Interviewer: The target is an HTH araC/xylS-type domain-containing protein: MPRERPSHQICTAERVLKILLESNLARVRADSVAETLGMSGTTLRRRLRQDHTCYQFLLDRVRQYRCERSLRDRWRPGKCLADELGYLEVNSFYRAFQRWTGLTYSQYREQSGY

The starting design is an 80-residue minibinder: DEARLRSSVVNFMLFLLMMADEYKQEVKRSGGEGREELRREFEARAERYFARIRRKVRGNPRLLRKAKRLYRRFMRAISR

A model of the two together, with the target as the first chain:
């Protein structure tokens, strides 16, 4: 049982999201986020599970948000976006993009008039 | 079941944080022009999602209270 009854008002997931929304996603790492919050990676994982989420889910949602914002005004090469969002391989980005939108990256370009 | 409701509240929190960030960015990009109308638009979007969450968690007082607190905090954040 956590002894943080007063801290139940401050959700760990919220703290992580705020950090990720301000982070350079190309460089951010889970261990760095945990250190910023004053906890180990193991403790962060446990507390996020208590919030019914996990680091990768939160990161995925922030990546989706940044991707959508980046494409609002102009088209971007997929490799450039993948790098900015912190994907090690561009194919991982393409799979995530299709999961988010239901369209491949090139289908989305065509539909959006780019 | 309760885990699904908690996950829904986490998703609502994520939505509100992203909305607050988007609002801040739009105000900066426009130099503050049309802020009142922009705020009303963002409030309406948040209210629609909040209405769904309120219905979903209405039988769980703790989660309902958490959702209400998140919503009020968002509304205050975009009022400034």

How does it sit on the target?

Designer: Mostly along its first helix. At one end, binder Arg6 and Ser7 hydrogen-bond to target His52. In the middle, binder Met13, Leu14, Leu17 and Met18 cover a patch that includes target Ala13, Leu17, Arg61 and Tyr65. Farther along, binder Glu22 and Glu26 form salt bridges with target Arg72, while from the third helix, binder Arg73 pairs with target Glu14. All structures and binding effects here are computed estimates that only experiments could confirm.

Interviewer: What does R69E, in the binder's third helix, do?

Designer: Predicted binding is essentially unchanged. Neither arginine nor glutamate keeps a contact with the target here, which may be why reversing the charge matters so little. Binder Asp21 gains a salt bridge with target Arg69, but the starting design remains the current lead.

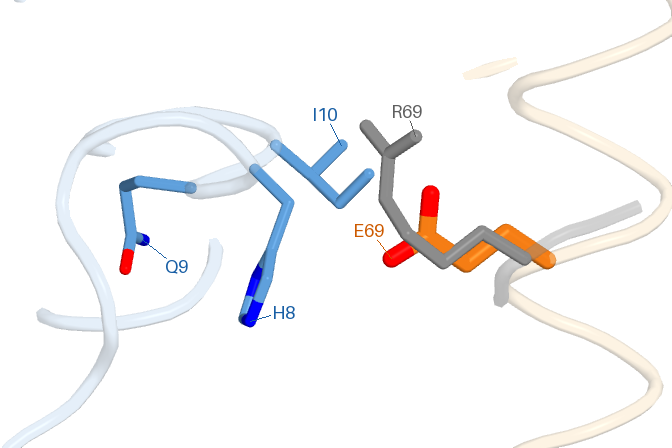
R69E near target His8, Gln9 and Ile10, with the old side chain gray, the new one orange and target residues blue. Dashes in these pictures mark polar contacts in a single prediction; only those that persist from model to model count as bonds in the text.

Interviewer: And E22V, in the first helix?

Designer: It is predicted to weaken binding and is dropped. Glutamate pairs with target Arg72 and makes a backbone hydrogen bond to target Tyr65. With valine, the binder has no reliable placement, plausibly because it loses an acid facing a basic patch.

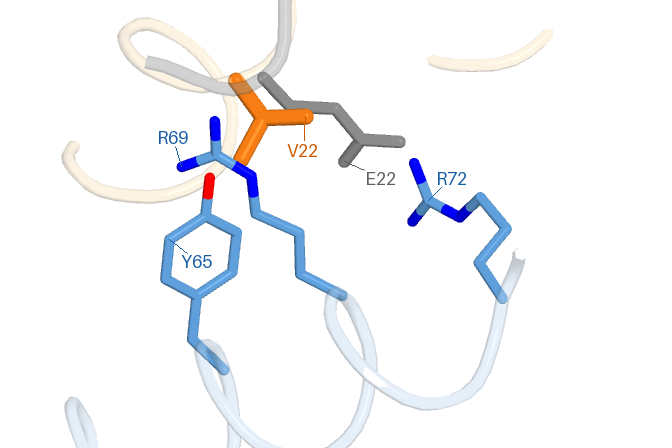
E22V beside target Tyr65, Arg69 and Arg72.

Interviewer: What about R6Y, V10I, L14K and L17M together?

Designer: The modelled interaction holds about level, so none is kept. Binder Tyr6 hydrogen-bonds to target Asp51 instead of His52, and binder Ile10 only grazes Asp51. Binder Met17 keeps leucine's contacts and adds target Glu14. Binder Lys14 reaches target Phe57 and Leu58 but puts a positive charge near target Arg61. Gains and costs may cancel.

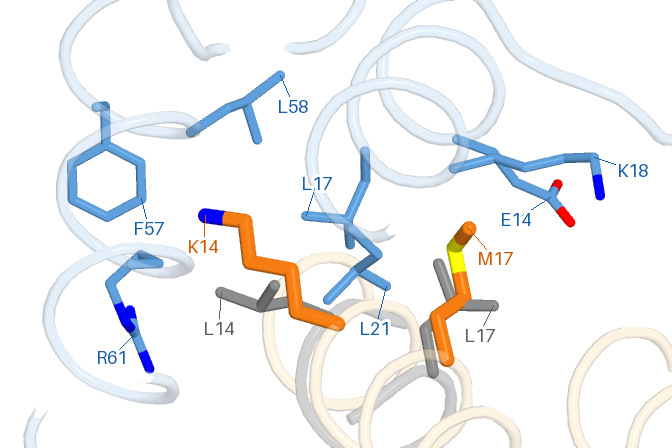
L17M and L14K with target Glu14, Leu17, Lys18, Phe57, Leu58 and Arg61.

Interviewer: How does L17Q fare?

Designer: This replacement is predicted to destabilize the complex, so leucine stays. It rests against target Leu17 and Lys18, whereas the glutamine variant cannot be positioned with confidence. Since methionine is tolerated in the previous variant, polarity is the likely problem.

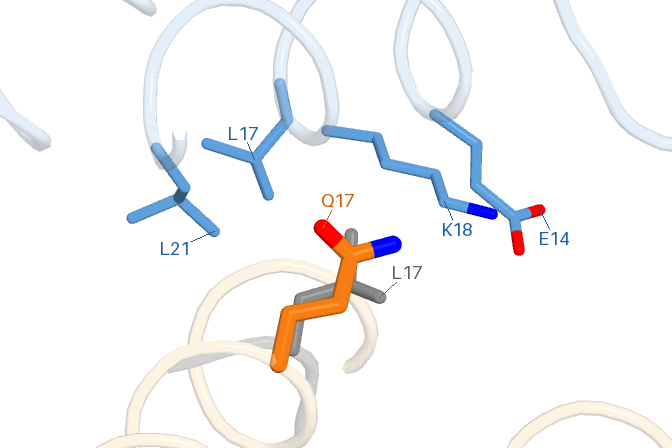
L17Q facing target Glu14, Leu17, Lys18 and Leu21.

Interviewer: What happens with M18P and D21Y?

Designer: Predicted binding hardly moves, and the current lead stands. Proline keeps methionine's contact with target Tyr65 but trades Arg61 and Val62 for Leu17. The new tyrosine meets target Leu21, giving up aspartate's hydrogen bond to Tyr65. The binder shifts, losing its hydrogen bonds to target His52 while its Glu41 pairs with target Arg72. Proline usually strains a helix, so the new contacts may be compensating.

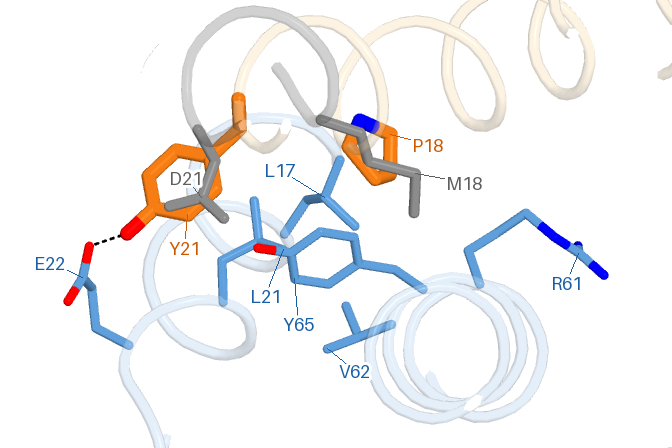
M18P and D21Y with target Leu17, Leu21, Arg61, Val62 and Tyr65.

Interviewer: And the combination of R6Q, M13Y, L14Q and E22Y?

Designer: The modelled interaction gets much weaker, and the variant is discarded. The original residues span the interface, touching target His52, Ala13, Leu17 and Arg72, and no dependable arrangement emerges without them. Losing the acid at binder position 22 may contribute, as with E22V, but the effects cannot be separated.

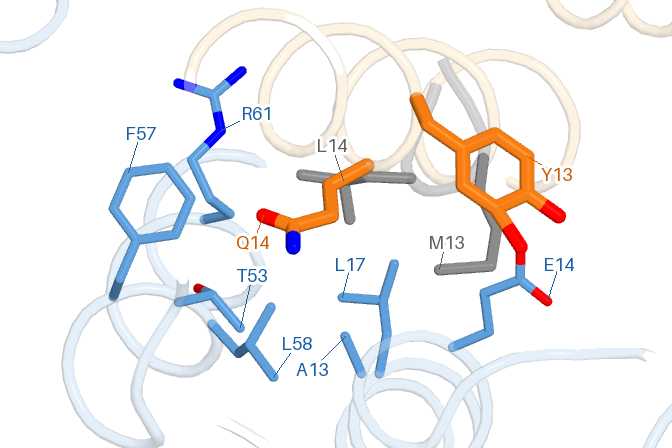
L14Q and M13Y near target Ala13, Glu14, Leu17 and Arg61.

Interviewer: What does L14M do alone?

Designer: It is predicted to strengthen binding, and this variant becomes the current lead. Methionine retains leucine's contacts with target Leu17 and Arg61 and extends to Phe57 and Leu58. Its longer, flexible chain probably fills this hydrophobic patch without the charge that lysine brings. That apparently outweighs the hydrogen bonds lost by binder Ser7 and Asn11.

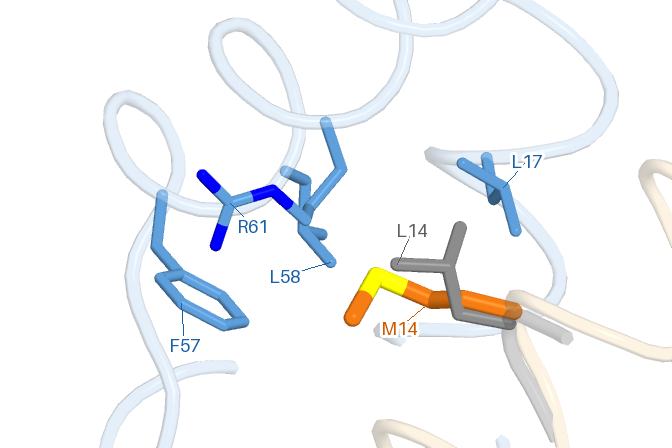
L14M among target Leu17, Phe57, Leu58 and Arg61.

Interviewer: Building on that, what about R6Q with L70E?

Designer: The pair is predicted to destabilize the complex and is left behind. Glutamine still touches target His52 but lacks arginine's hydrogen bond. In the third helix, binder Leu70 has no lasting target contact, while its glutamate replacement sits near the similarly charged target Glu14. Either replacement could be responsible.

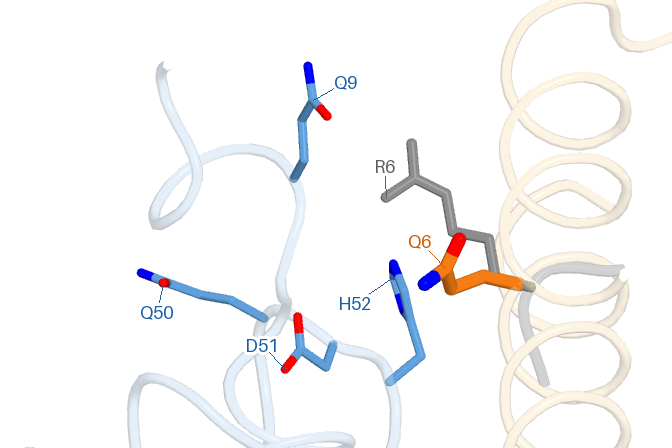
R6Q near target Gln9, Gln50, Asp51 and His52.

Interviewer: How about R69K?

Designer: There is no appreciable change in predicted binding, so arginine stays. It only brushes target Ser7, and lysine makes no persistent contact, suggesting a peripheral position.

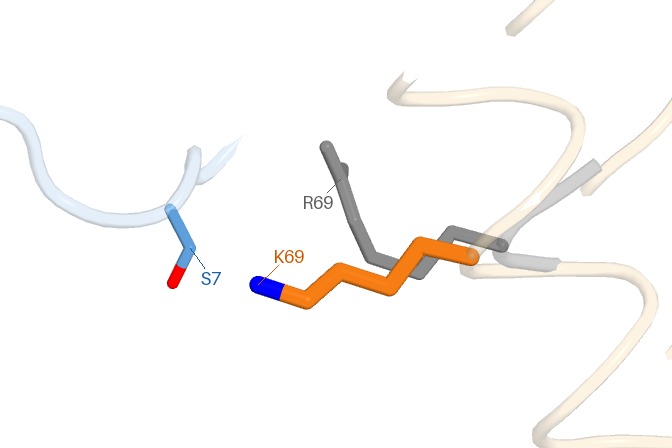
R69K with target Ser7.

Interviewer: What comes of F15S and E22D?

Designer: Together they are predicted to stabilize the complex, and both join the current lead. Binder Asp22 keeps glutamate's links to target Tyr65 and Arg72, adds packing against Tyr65 and pairs with target Arg69, as binder Glu26 now does too. Binder Ser15 skims target Arg61, where phenylalanine had no stable contact. The shorter acid may suit these arginines better, though neither replacement is tested alone.

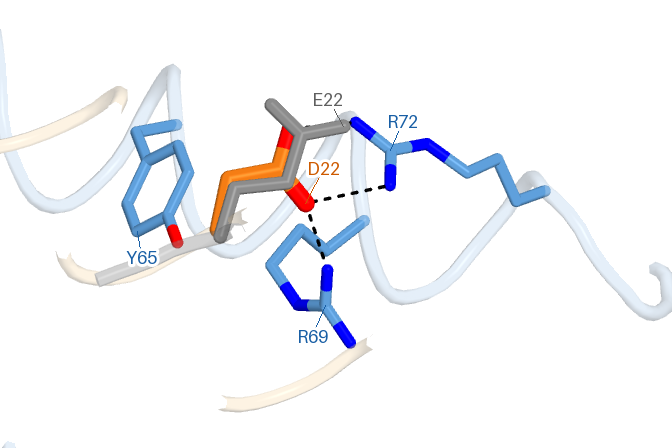
E22D beside target Tyr65, Arg69 and Arg72.

Interviewer: And S15A at that new serine?

Designer: The modelled interaction is much the same, and serine is retained. Alanine gives up the light touch on target Arg61, so the hydroxyl seems to contribute little.

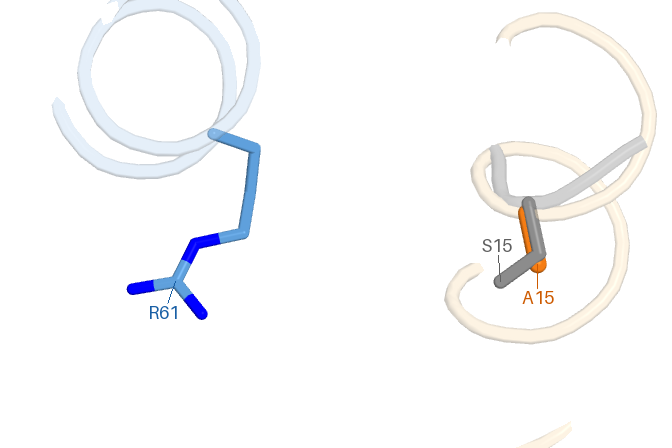
S15A near target Arg61.

Interviewer: What is the effect of L17V?

Designer: Predicted binding stays level, and the current lead keeps leucine. Valine meets the same target residues, Glu14, Leu17 and Lys18. Considered alongside methionine and glutamine, it suggests that being nonpolar matters more here than exact size.

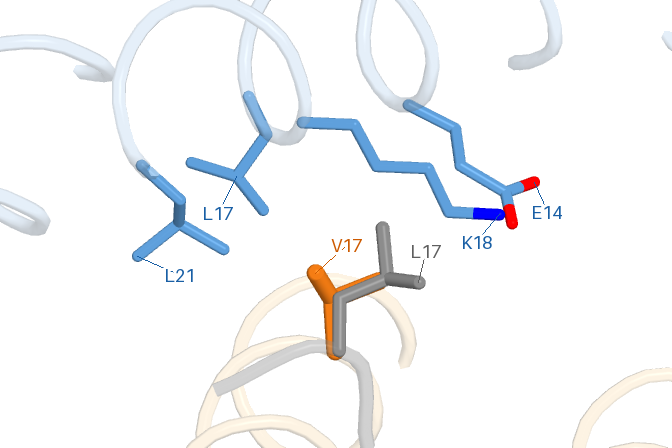
L17V facing target Glu14, Leu17, Lys18 and Leu21.

Interviewer: What about M14K, D22N, E26K and L70H?

Designer: That set is predicted to weaken binding sharply and is dropped. No trustworthy placement emerges. Binder Met14 lies in the hydrophobic patch, binder Asp22 and Glu26 pair with target Arg69 and Arg72, and binder Leu70 has no regular partner. Neutralizing one acid and reversing the other plausibly turns attraction into repulsion. Lysine at position 14 is tolerated in an earlier combination, so it cannot simply take the blame.

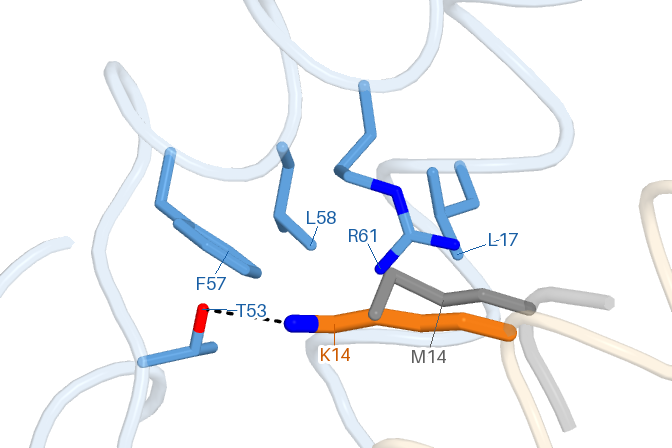
M14K among target Leu17, Thr53, Phe57, Leu58 and Arg61.

Interviewer: How does R73K, in the third helix, compare?

Designer: It makes little difference to predicted binding and is not adopted. Like arginine, lysine pairs with target Glu14 while lying near the positive target Lys18, so either base appears to serve.

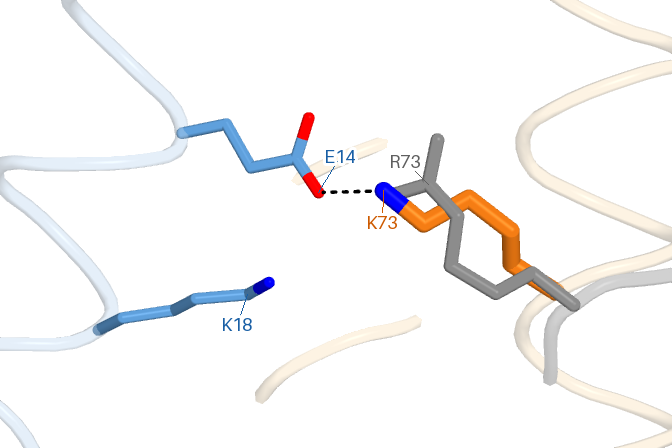
R73K with target Glu14 and Lys18.

Interviewer: And K24F, in the first helix?

Designer: The modelled interaction is about as strong as before, so lysine stays. Phenylalanine loses the salt bridge to target Glu22 and finds no partner of its own. Meanwhile binder Arg29 pairs with target Asp73, which may offset the loss.

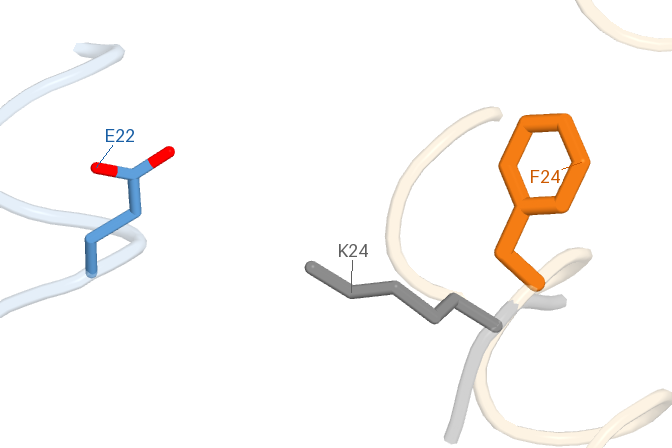
K24F near target Glu22.

Interviewer: What does M13H do?

Designer: The modelled interaction gets stronger, making this the current lead. Methionine lies against target Ala13 and Glu14, whereas histidine both touches Glu14 and hydrogen-bonds to it. The binder also shifts: its Val10 meets target His52, and its Met14 trades target Phe57 and Arg61 for Ala13. A hydrogen-bond donor probably suits the neighbouring acid, although the shift may contribute too.

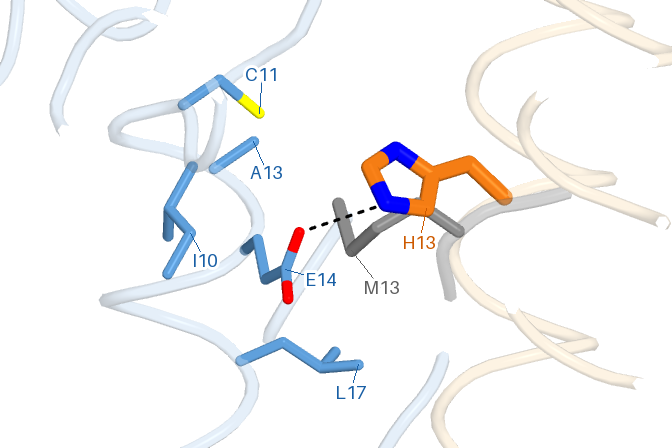
M13H beside target Cys11, Ala13, Glu14 and Leu17.

Interviewer: What happens with A3E, S7V, V10M and M18L?

Designer: They are predicted to stabilize the complex, and all enter the current lead. Binder Glu3 hydrogen-bonds to target His52, which alanine does not engage, while binder Val7, like serine, only grazes it. Binder Met10 exchanges valine's contact with His52 for target Ala13, Asp51 and Thr53. Binder Leu18 keeps target Arg61 and Tyr65 and adds Leu17 and Leu21. Binder Asn11 stops hydrogen-bonding to Arg61. Broader packing may explain the gain, but no single replacement can be credited.

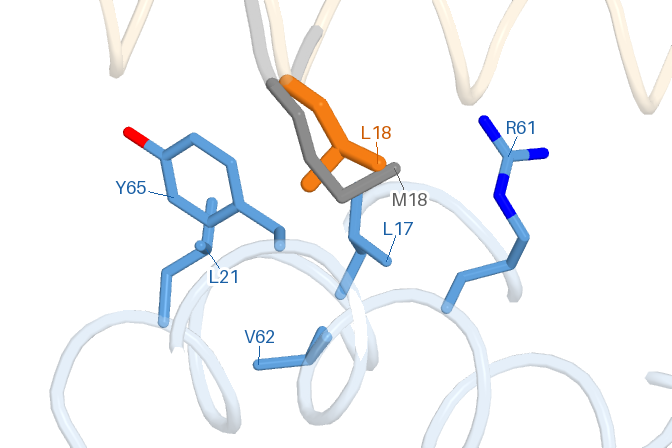
M18L among target Leu17, Leu21, Arg61, Val62 and Tyr65.

Interviewer: And S15W?

Designer: Predicted binding is about the same, so serine remains. It now hydrogen-bonds to target Arg61, while tryptophan holds no target contact. As with alanine, losing the serine seems to cost little.

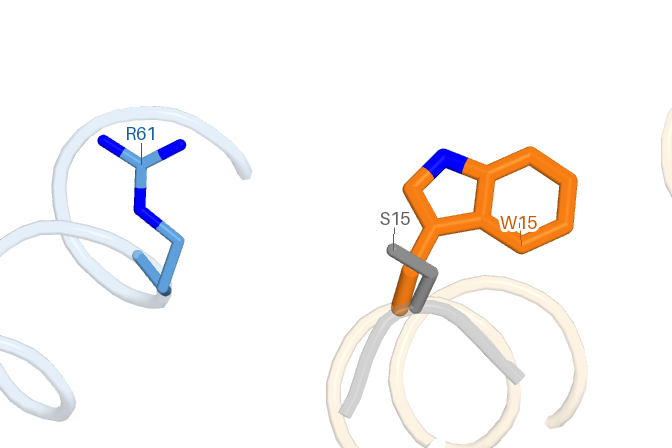
S15W near target Arg61.

Interviewer: Which design comes out best overall?

Designer: The one carrying A3E, S7V, V10M, M13H, L14M, F15S, M18L and E22D. It is predicted to bind far more strongly than the starting design, and its interface is modelled with confidence.

Its sequence is: DEERLRVSVMNFHMSLLLMADDYKQEVKRSGGEGREELRREFEARAERYFARIRRKVRGNPRLLRKAKRLYRRFMRAISR

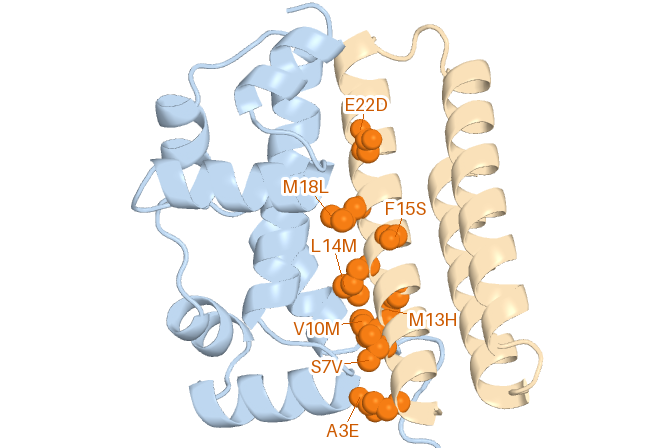
The whole final complex, with the target pale blue, the binder pale orange and side chains that differ from the start as orange spheres.

Interviewer: So what does this target want from a binder?

Designer: The predictions favor a helix with a nonpolar middle and polar contacts around it. Binder Met10, Met14, Leu17 and Leu18 cover the surface around target Ala13, Leu17, Leu21, Leu58 and Tyr65. Methionine at binder position 14 helps on its own, as does histidine at position 13, beside target Glu14.

Toward one end, the predictions favor acids at binder positions 22 and 26, facing target Arg69 and Arg72. At the other, binder Glu3 and Arg6 meet target His52, though the evidence for them, and for Glu26, comes from combined replacements. Binder position 73 accepts arginine or lysine, and positions 15, 24 and 69 look permissive.

The clearest things to avoid are a polar side chain like glutamine at binder position 17 and loss of the acid at position 22. More tentatively, the predictions also disfavor a positive charge at position 26, opposite the target's arginines, and an acid at position 70, near target Glu14.